Antibody Fv recognition of a TfoX N-terminal domain-containing protein

The target was a TfoX N-terminal domain-containing protein from Chloroflexota.

Target sequence: MPEMPKFTKSSAEVVERFRAALDRHAAPDLVLKPMFGYQCAWINGNMATGLFADEWWVRVSEPDRDALLALPGAHPFEPMPGRSMGRYVVLPPDVAAGTADLDAWLTKAFEFTRSMPPKVK

Starting Fv, numbered sequentially along each chain: VH: EVQLVESGAEVKKPGSSVKVSCMASGGNFRRSVISWVRQAPGQGLEWMGGIAIRFLLANYAQKFQGRVTITADASTSTVYMELSSLRSEDTAVYYCARTETDEDEHFRNDEMDVWGQGTTVTVSS VL: QSALTQPASLSGSPGQSITISCSGSSSYLNENSDVSWYQQHPGKAPKLIIYDNTNRPSGVSDRLSGSKSGTTASLTISGLQAEDEADYYCSSYLDEPYLVFGGGTKLTVL

This is the structural model for those sequences.
Amino acid sequence: MPEMPKFTKSSAEVVERFRAALDRHAAPDLVLKPMFGYQCAWINGNMATGLFADEWWVRVSEPDRDALLALPGAHPFEPMPGRSMGRYVVLPPDVAAGTADLDAWLTKAFEFTRSMPPKVK
Amino acid sequence: EVQLVESGAEVKKPGSSVKVSCMASGGNFRRSVISWVRQAPGQGLEWMGGIAIRFLLANYAQKFQGRVTITADASTSTVYMELSSLRSEDTAVYYCARTETDEDEHFRNDEMDVWGQGTTVTVSS
Amino acid sequence: QSALTQPASLSGSPGQSITISCSGSSSYLNENSDVSWYQQHPGKAPKLIIYDNTNRPSGVSDRLSGSKSGTTASLTISGLQAEDEADYYCSSYLDEPYLVFGGGTKLTVL
């Protein structure tokens, strides 16, 4: 059996960086609402970007997903080993650290998520 | 049509452990978060922890960290809660409860719409 | 010692309306929180009556309504009936990955 995933709290440093980024992109339709204890940003009921432990994932269009996955250090988001959420991509560490293109990728994530049909619960 | 059926009542001595089962029927087990909530006699509800079935990811209330383990067996649609180092104040009814999730909400646990019947655990010497 | 504060007990007469409050600090309950309410009759499991702050599950009377403003959520029961006599609990997510319940309110219909 594959090893079961364990809850790992996001480090304070990555949470601070995530929140600072969300402040830079603040908009009336951008809602910060945790998902199972991880930071997550939503637009009209759809997840746009979030944390899972110290990994920072984004939801982008299919062409942008392919472009992002071509970068060294990017990988599909897999909260369960062997099972990706193929709509979501984990940012390369240098992008997530803000030393390369972070805001550009977040802009793409928010633009894509805004284009999605709203979810009503 | 969705039901949660829990295992029977338990009488335990201090220092021992208890393992309560919760079998789900109907609905989509993989699209569930199963929480465990207890209620001591005459007291309120207390969330102990939960497990997101799709990812088998469990989280626990800080009060129970180190004493509680929540696991699942997808082949039998059953969730287990094990509480160790029992004390008299652990005497309570233990409920399992389900939140249905979707593609983007695999971890949500704020809408417990189906509850088990409760399992009485009595800890006495 | 609950993170969410509810009055311990309330009472009302048949036909009246009552409101049960649920308040906490902004880290437990704020404009982005999803609040649920549960009704529990003696000897029974809790039953979800309000989710996502204001929504009623199928089969829940429209006499029950939820609202949220600032750091306070409220459950209002109008046209009180004997069957409304029960314990009521609010719940919300914490900043950490934990769900919390309010301390509960015993509603008596006199």

All structures and binding outcomes described here were computed predictions, and none was tested by experiment.

The first design carried light-chain N32->S, and its predicted effect on binding, judged against the starting Fv, was neutral. Neither asparagine nor the smaller serine at this CDR-L1 position gave a reliable model of the complex. The starting Fv remained the incumbent, the best design so far and the parent of the next.

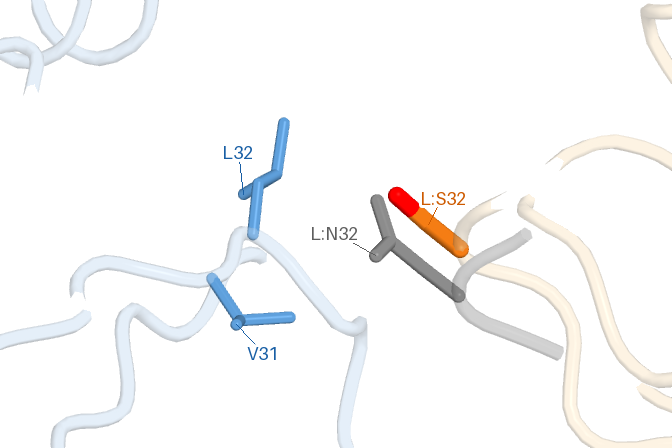
Light-chain N32->S is shown with target V31 and L32, with the old side chain gray, the new one orange and target residues blue. Each close-up shows one of several predicted models, with close polar atoms joined by dashes; a bond that most other predictions lack is treated as absent in the text.

The binder with heavy-chain R30->Y was predicted to match the incumbent. Exchanging a positive charge for an aromatic ring in CDR-H1 left the binding mode undefined, and the substitution was dropped.

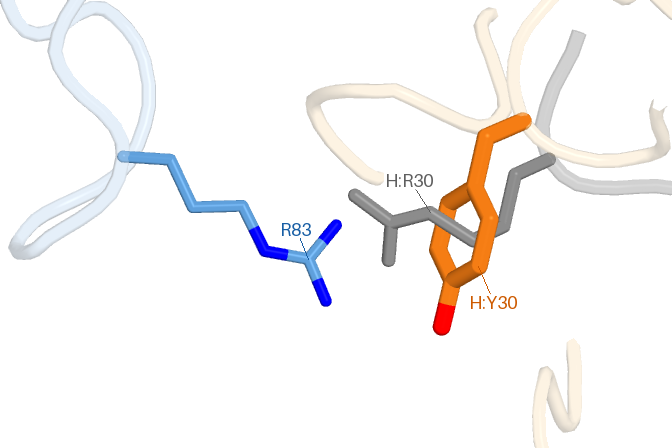
Heavy-chain R30->Y is shown with target R83.

Heavy-chain R54->Y made predicted binding far stronger. A defined complex emerged, in which this CDR-H2 tyrosine lay against target R83 and hydrogen-bonded to it through its own backbone. The original arginine may have repelled R83, whereas an uncharged ring could sit comfortably beside it. This design became the incumbent.

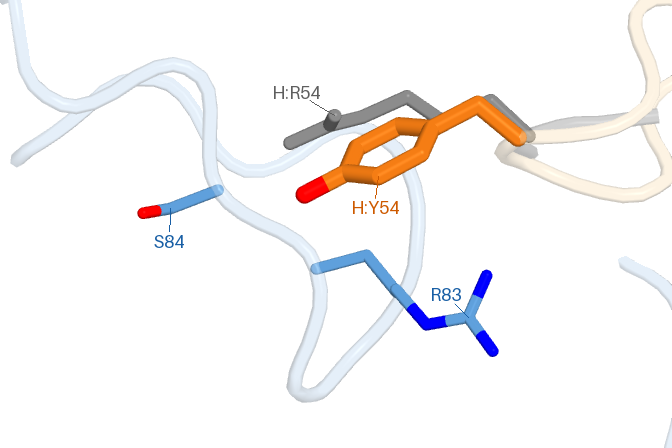
Heavy-chain R54->Y is shown with target R83 and S84.

Carrying heavy-chain F107->D, the binder formed a far weaker predicted interaction than the incumbent. The CDR-H3 phenylalanine had rested on target M35, F36 and P79, and with aspartate the Fv could no longer be placed reliably. A carboxylate, costly to strip of water, probably suited that nonpolar patch poorly. Phenylalanine was retained.

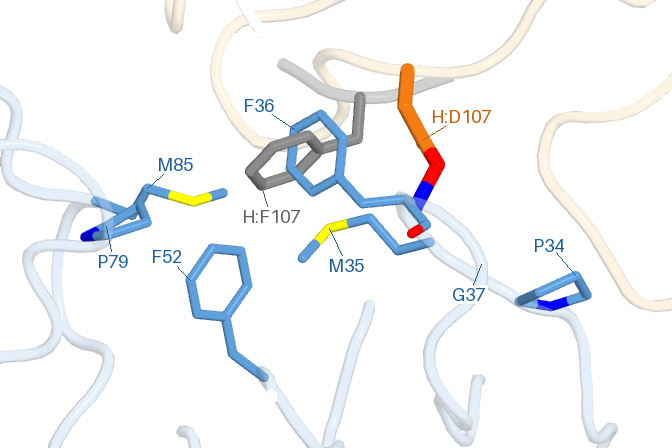
Heavy-chain F107->D is shown with target residues including M35, F36 and P79.

The predicted effect of heavy-chain N109->Q + light-chain L94->T + light-chain D95->E was a large improvement. In CDR-H3, Q109 reached target F36, where asparagine had made no lasting contact. In CDR-L3, E95 kept the salt bridge to target R19 and added contact with P34 and a hydrogen bond to Q39, while T94, like leucine, only grazed P34. Heavy-chain F107 also gained target M85, although light-chain Y98 lost F36. An extra methylene plausibly gave the glutamine and glutamate useful reach, but their contributions were not isolated. All three substitutions were carried forward.

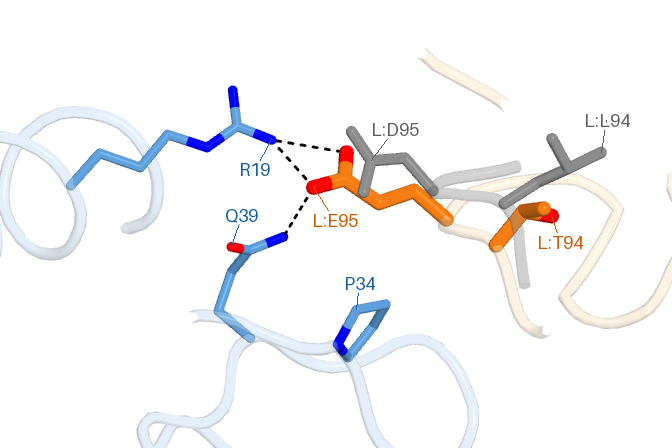
Light-chain L94->T + D95->E is shown with target R19, P34 and Q39.

The binder with heavy-chain Y54->R + L56->D was predicted to underperform the incumbent. Arginine kept the backbone hydrogen bond to target R83 but lost the ring's contact with it. Aspartate gave up leucine's contact with target M4 and only brushed P5 and M80. Charges in place of these CDR-H2 packing groups may explain the decline, although CDR-H3 salt bridges also shifted. The pair was discarded.

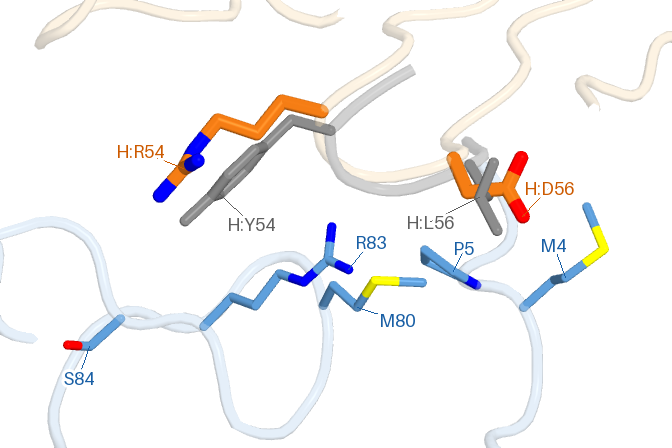
Heavy-chain Y54->R + L56->D is shown with target M4, P5, M80, R83 and S84.

Light-chain N32->D + Y51->L + T94->H made predicted binding essentially no different. D32 preserved asparagine's contact with target V31 and its hydrogen bond to the backbone of target L32. Framework L51 still met target K121, without tyrosine's hydrogen bond to that residue's backbone, and H94 lost a marginal contact with target P34. These losses appeared tolerable, but the incumbent stood.

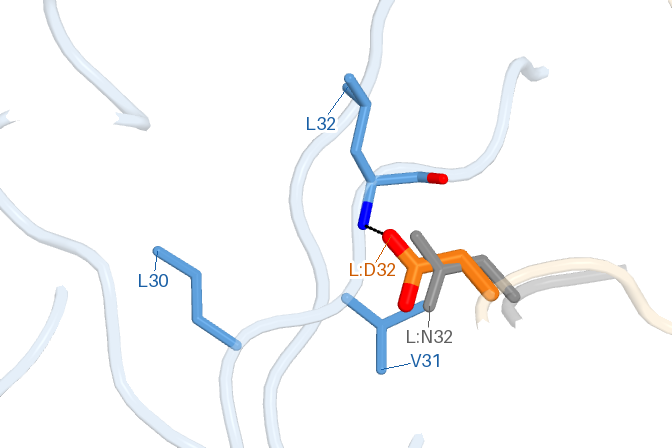
Light-chain N32->D is shown with target L30, V31 and L32.

Carrying heavy-chain L57->V, the binder formed a weaker modelled interaction than the incumbent. The CDR-H2 leucine had nestled among target P5, K6, F7, F36 and F52, and valine no longer reached K6 or F7. Although also hydrophobic, it was probably too short to fill the site, and leucine stayed.

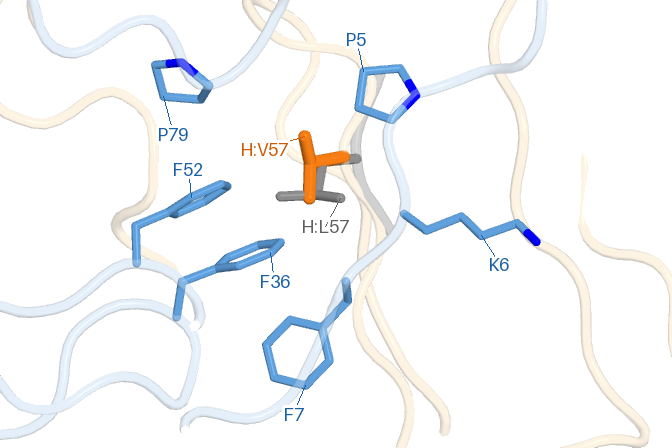
Heavy-chain L57->V is shown with target residues including P5, K6, F7, F36 and F52.

The effect of heavy-chain Y54->F + E111->A was a reduction in predicted binding. Phenylalanine reproduced tyrosine's contacts with target R83, whereas alanine in CDR-H3 abolished the salt bridge to target K121. That lost charge pair was a plausible cause, but the missing hydroxyl could not be excluded, and other contacts also lapsed, including that of heavy-chain F55 with R83. Neither substitution was kept.

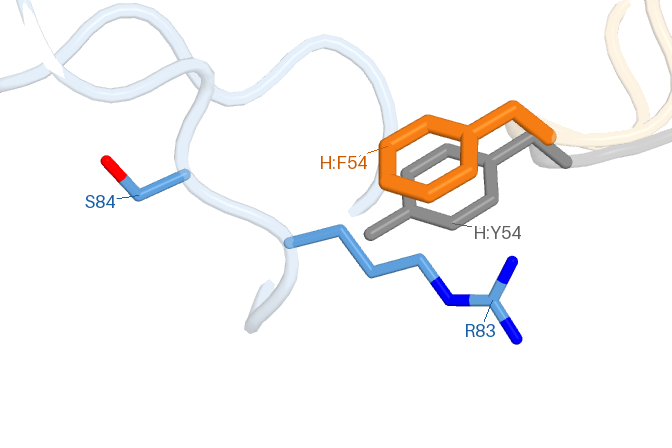
Heavy-chain Y54->F is shown with target R83 and S84.

The binder with heavy-chain D102->Y + light-chain Y93->F roughly matched the incumbent in predicted binding. In CDR-H3, Y102 traded a salt bridge to target K119 for contact along K119 and K121. In CDR-L3, Y93 had touched target P34 and M35 and hydrogen-bonded to the backbone of F36 and G37, while phenylalanine only skimmed P34. New contacts from heavy-chain E105 to target M47, R59 and K119 may have compensated. The incumbent was unchanged.

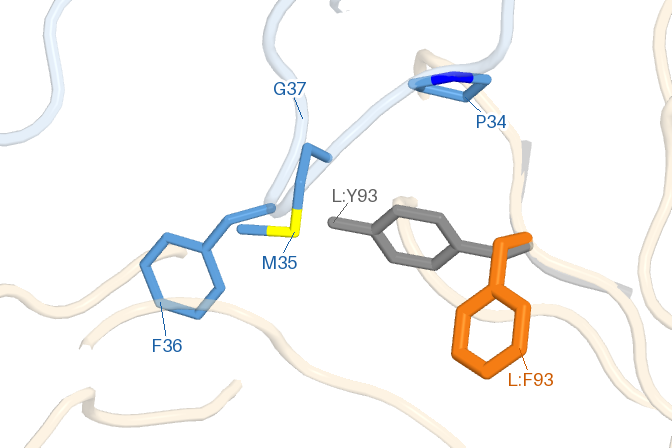
Light-chain Y93->F is shown with target P34, M35, F36 and G37.

Heavy-chain F107->L made predicted binding stronger. Leucine held on to target M35, F36 and M85 but gave up F52, F77 and P79, so its own contacts did not explain the gain. Elsewhere, heavy-chain F55 met target S84 and heavy-chain E103 formed a backbone-to-backbone hydrogen bond with target G86, while salt bridges to target R87 disappeared. The smaller hydrophobic side chain may have let the loops settle differently. This design became the incumbent.

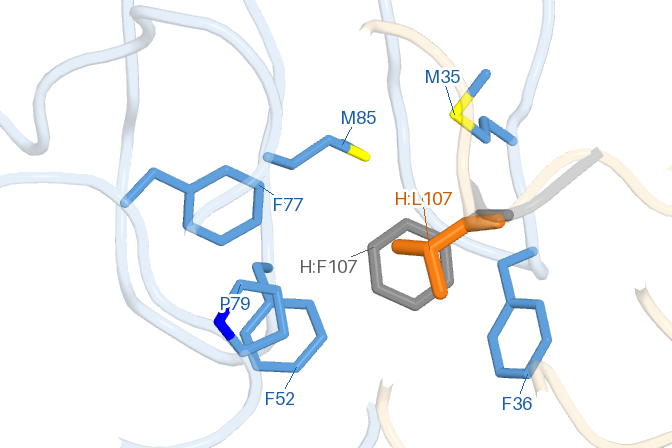
Heavy-chain F107->L is shown with target M35, F36, F52, F77, P79 and M85.

Carrying heavy-chain A58->K + N59->F, the binder formed a far weaker predicted interaction than the incumbent. In CDR-H2, F59 still touched target F7 and F36 but could not supply asparagine's hydrogen bond to the F36 backbone. K58 met target M4, where alanine had sat lightly against F7 and F36. The lost bond, the added bulk or the new charge could each have contributed, and the pair was rejected.

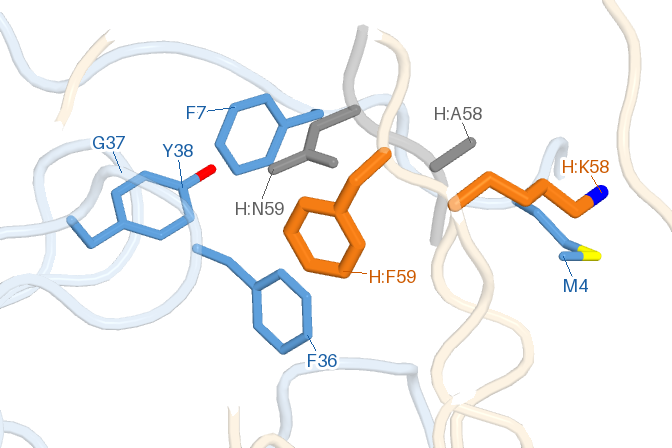
Heavy-chain A58->K + N59->F is shown with target M4, F7, F36, G37 and Y38.

The computed effect of heavy-chain L57->F on binding was a large reduction. The ring touched the same target residues as leucine, but heavy-chain F55 lost target S84 and heavy-chain E103 lost its bond to G86. Taken with the valine result, this suggested a site of restricted size, in which a larger group disturbed the surrounding fit. Leucine was kept.

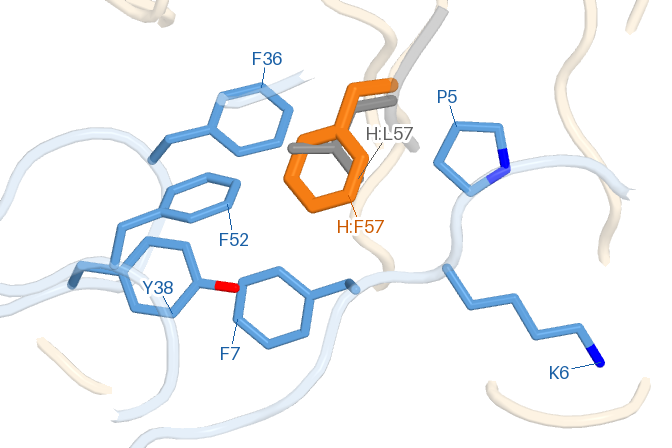
Heavy-chain L57->F is shown with target P5, K6, F7, F36, Y38 and F52.

The binder with heavy-chain L56->Y + D104->E was expected to bind about as well as the incumbent. Tyrosine kept the contact with target M4 and added M80. In CDR-H3, glutamate preserved the salt bridge to target R59 and the hydrogen bond from its own backbone to Y88. Both positions seemed to accept a larger side chain, but neither substitution was adopted.

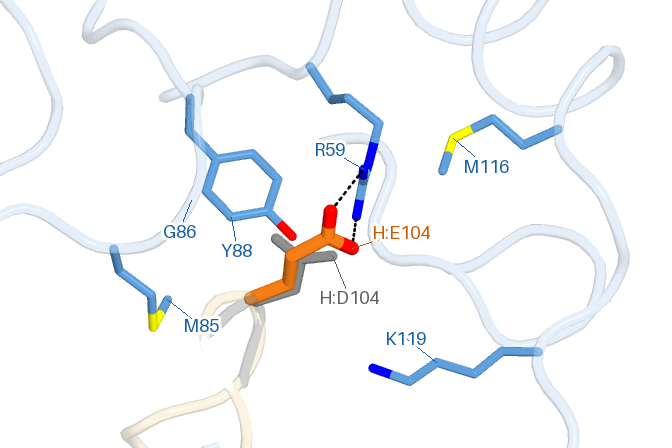
Heavy-chain D104->E is shown with target residues including R59 and Y88.

Heavy-chain L107->V made modelled binding far weaker. Valine retained target F36 but lost M35 and M85, and the contacts with target S84 and G86 that had arrived with leucine vanished too. The short, beta-branched side chain apparently could not span a patch that both leucine and phenylalanine had covered. The incumbent remained.

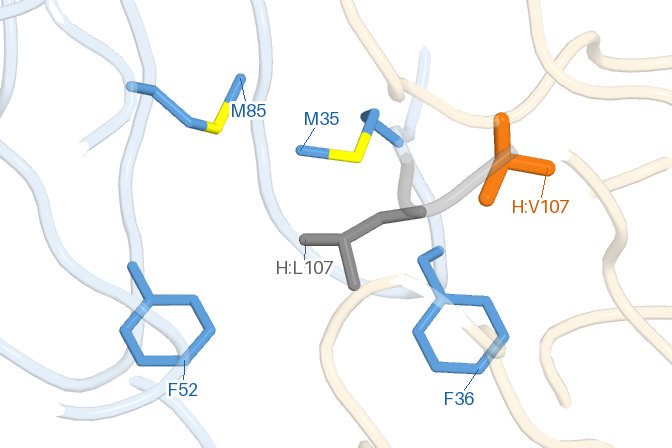
Heavy-chain L107->V is shown with target M35, F36, F52 and M85.

Carrying heavy-chain H106->L + light-chain Y93->E, the binder formed a stronger predicted interaction than the incumbent. In CDR-H3, L106 lay against target M85 as histidine had, perhaps as a better nonpolar partner for methionine. E93 kept the hydrogen bond to the target F36 backbone but lost the ring's contacts with P34 and M35, and heavy-chain R108 now touched M35. The contacts did not reveal which substitution mattered, and both were kept.

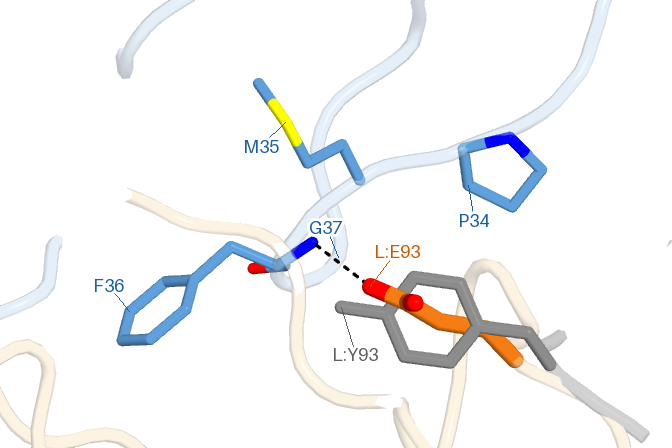
Light-chain Y93->E is shown with target P34, M35, F36 and G37.

That design was the best overall, with a confidently modelled interface and far stronger predicted binding than the starting Fv. It combined heavy-chain R54->Y + H106->L + F107->L + N109->Q with light-chain Y93->E + L94->T + D95->E.

Final Fv: VH: EVQLVESGAEVKKPGSSVKVSCMASGGNFRRSVISWVRQAPGQGLEWMGGIAIYFLLANYAQKFQGRVTITADASTSTVYMELSSLRSEDTAVYYCARTETDEDELLRQDEMDVWGQGTTVTVSS VL: QSALTQPASLSGSPGQSITISCSGSSSYLNENSDVSWYQQHPGKAPKLIIYDNTNRPSGVSDRLSGSKSGTTASLTISGLQAEDEADYYCSSETEEPYLVFGGGTKLTVL

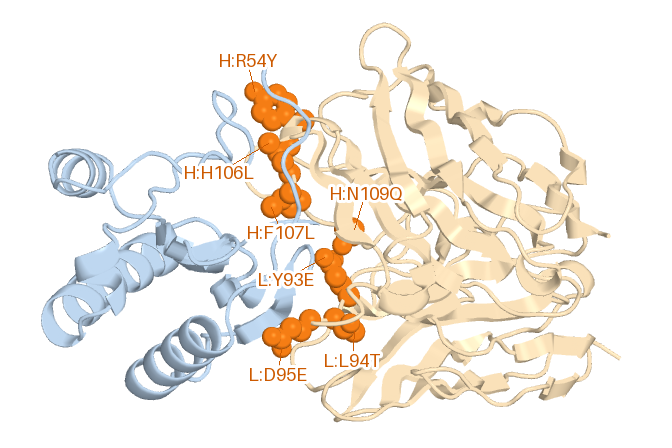
The whole final complex is shown with the target pale blue, the binder pale orange and side chains that differ from the start as orange spheres.

The predictions favored a closely fitted hydrophobic core against target F7, M35, F36, F52 and M85. Leucine was the best residue tried at heavy-chain 57 and 107, ahead of both valine and phenylalanine, and an aromatic ring at heavy-chain 54 suited target R83. Heavy-chain F55, L106 and Q109 extended this surface, while heavy-chain N59 and light-chain E93 supplied polar groups to the target F36 backbone.

Around that core, the favored design set acidic side chains against basic target residues. Heavy-chain D102 and E105 met K119, D104 met R59 and E111 met K121, while light-chain D34, E95 and E96 met K33, R19 and K9, respectively. None of these pairs was tested alone. Light-chain 51 and 94 and heavy-chain 102 appeared tolerant of change. The predictions argued against arginine at heavy-chain 54, aspartate or valine at 107, and valine or phenylalanine at 57. Less certainly, because they were tried only alongside other substitutions, they disfavored aspartate at heavy-chain 56, bulky residues at 58 and 59, and loss of the acid at 111.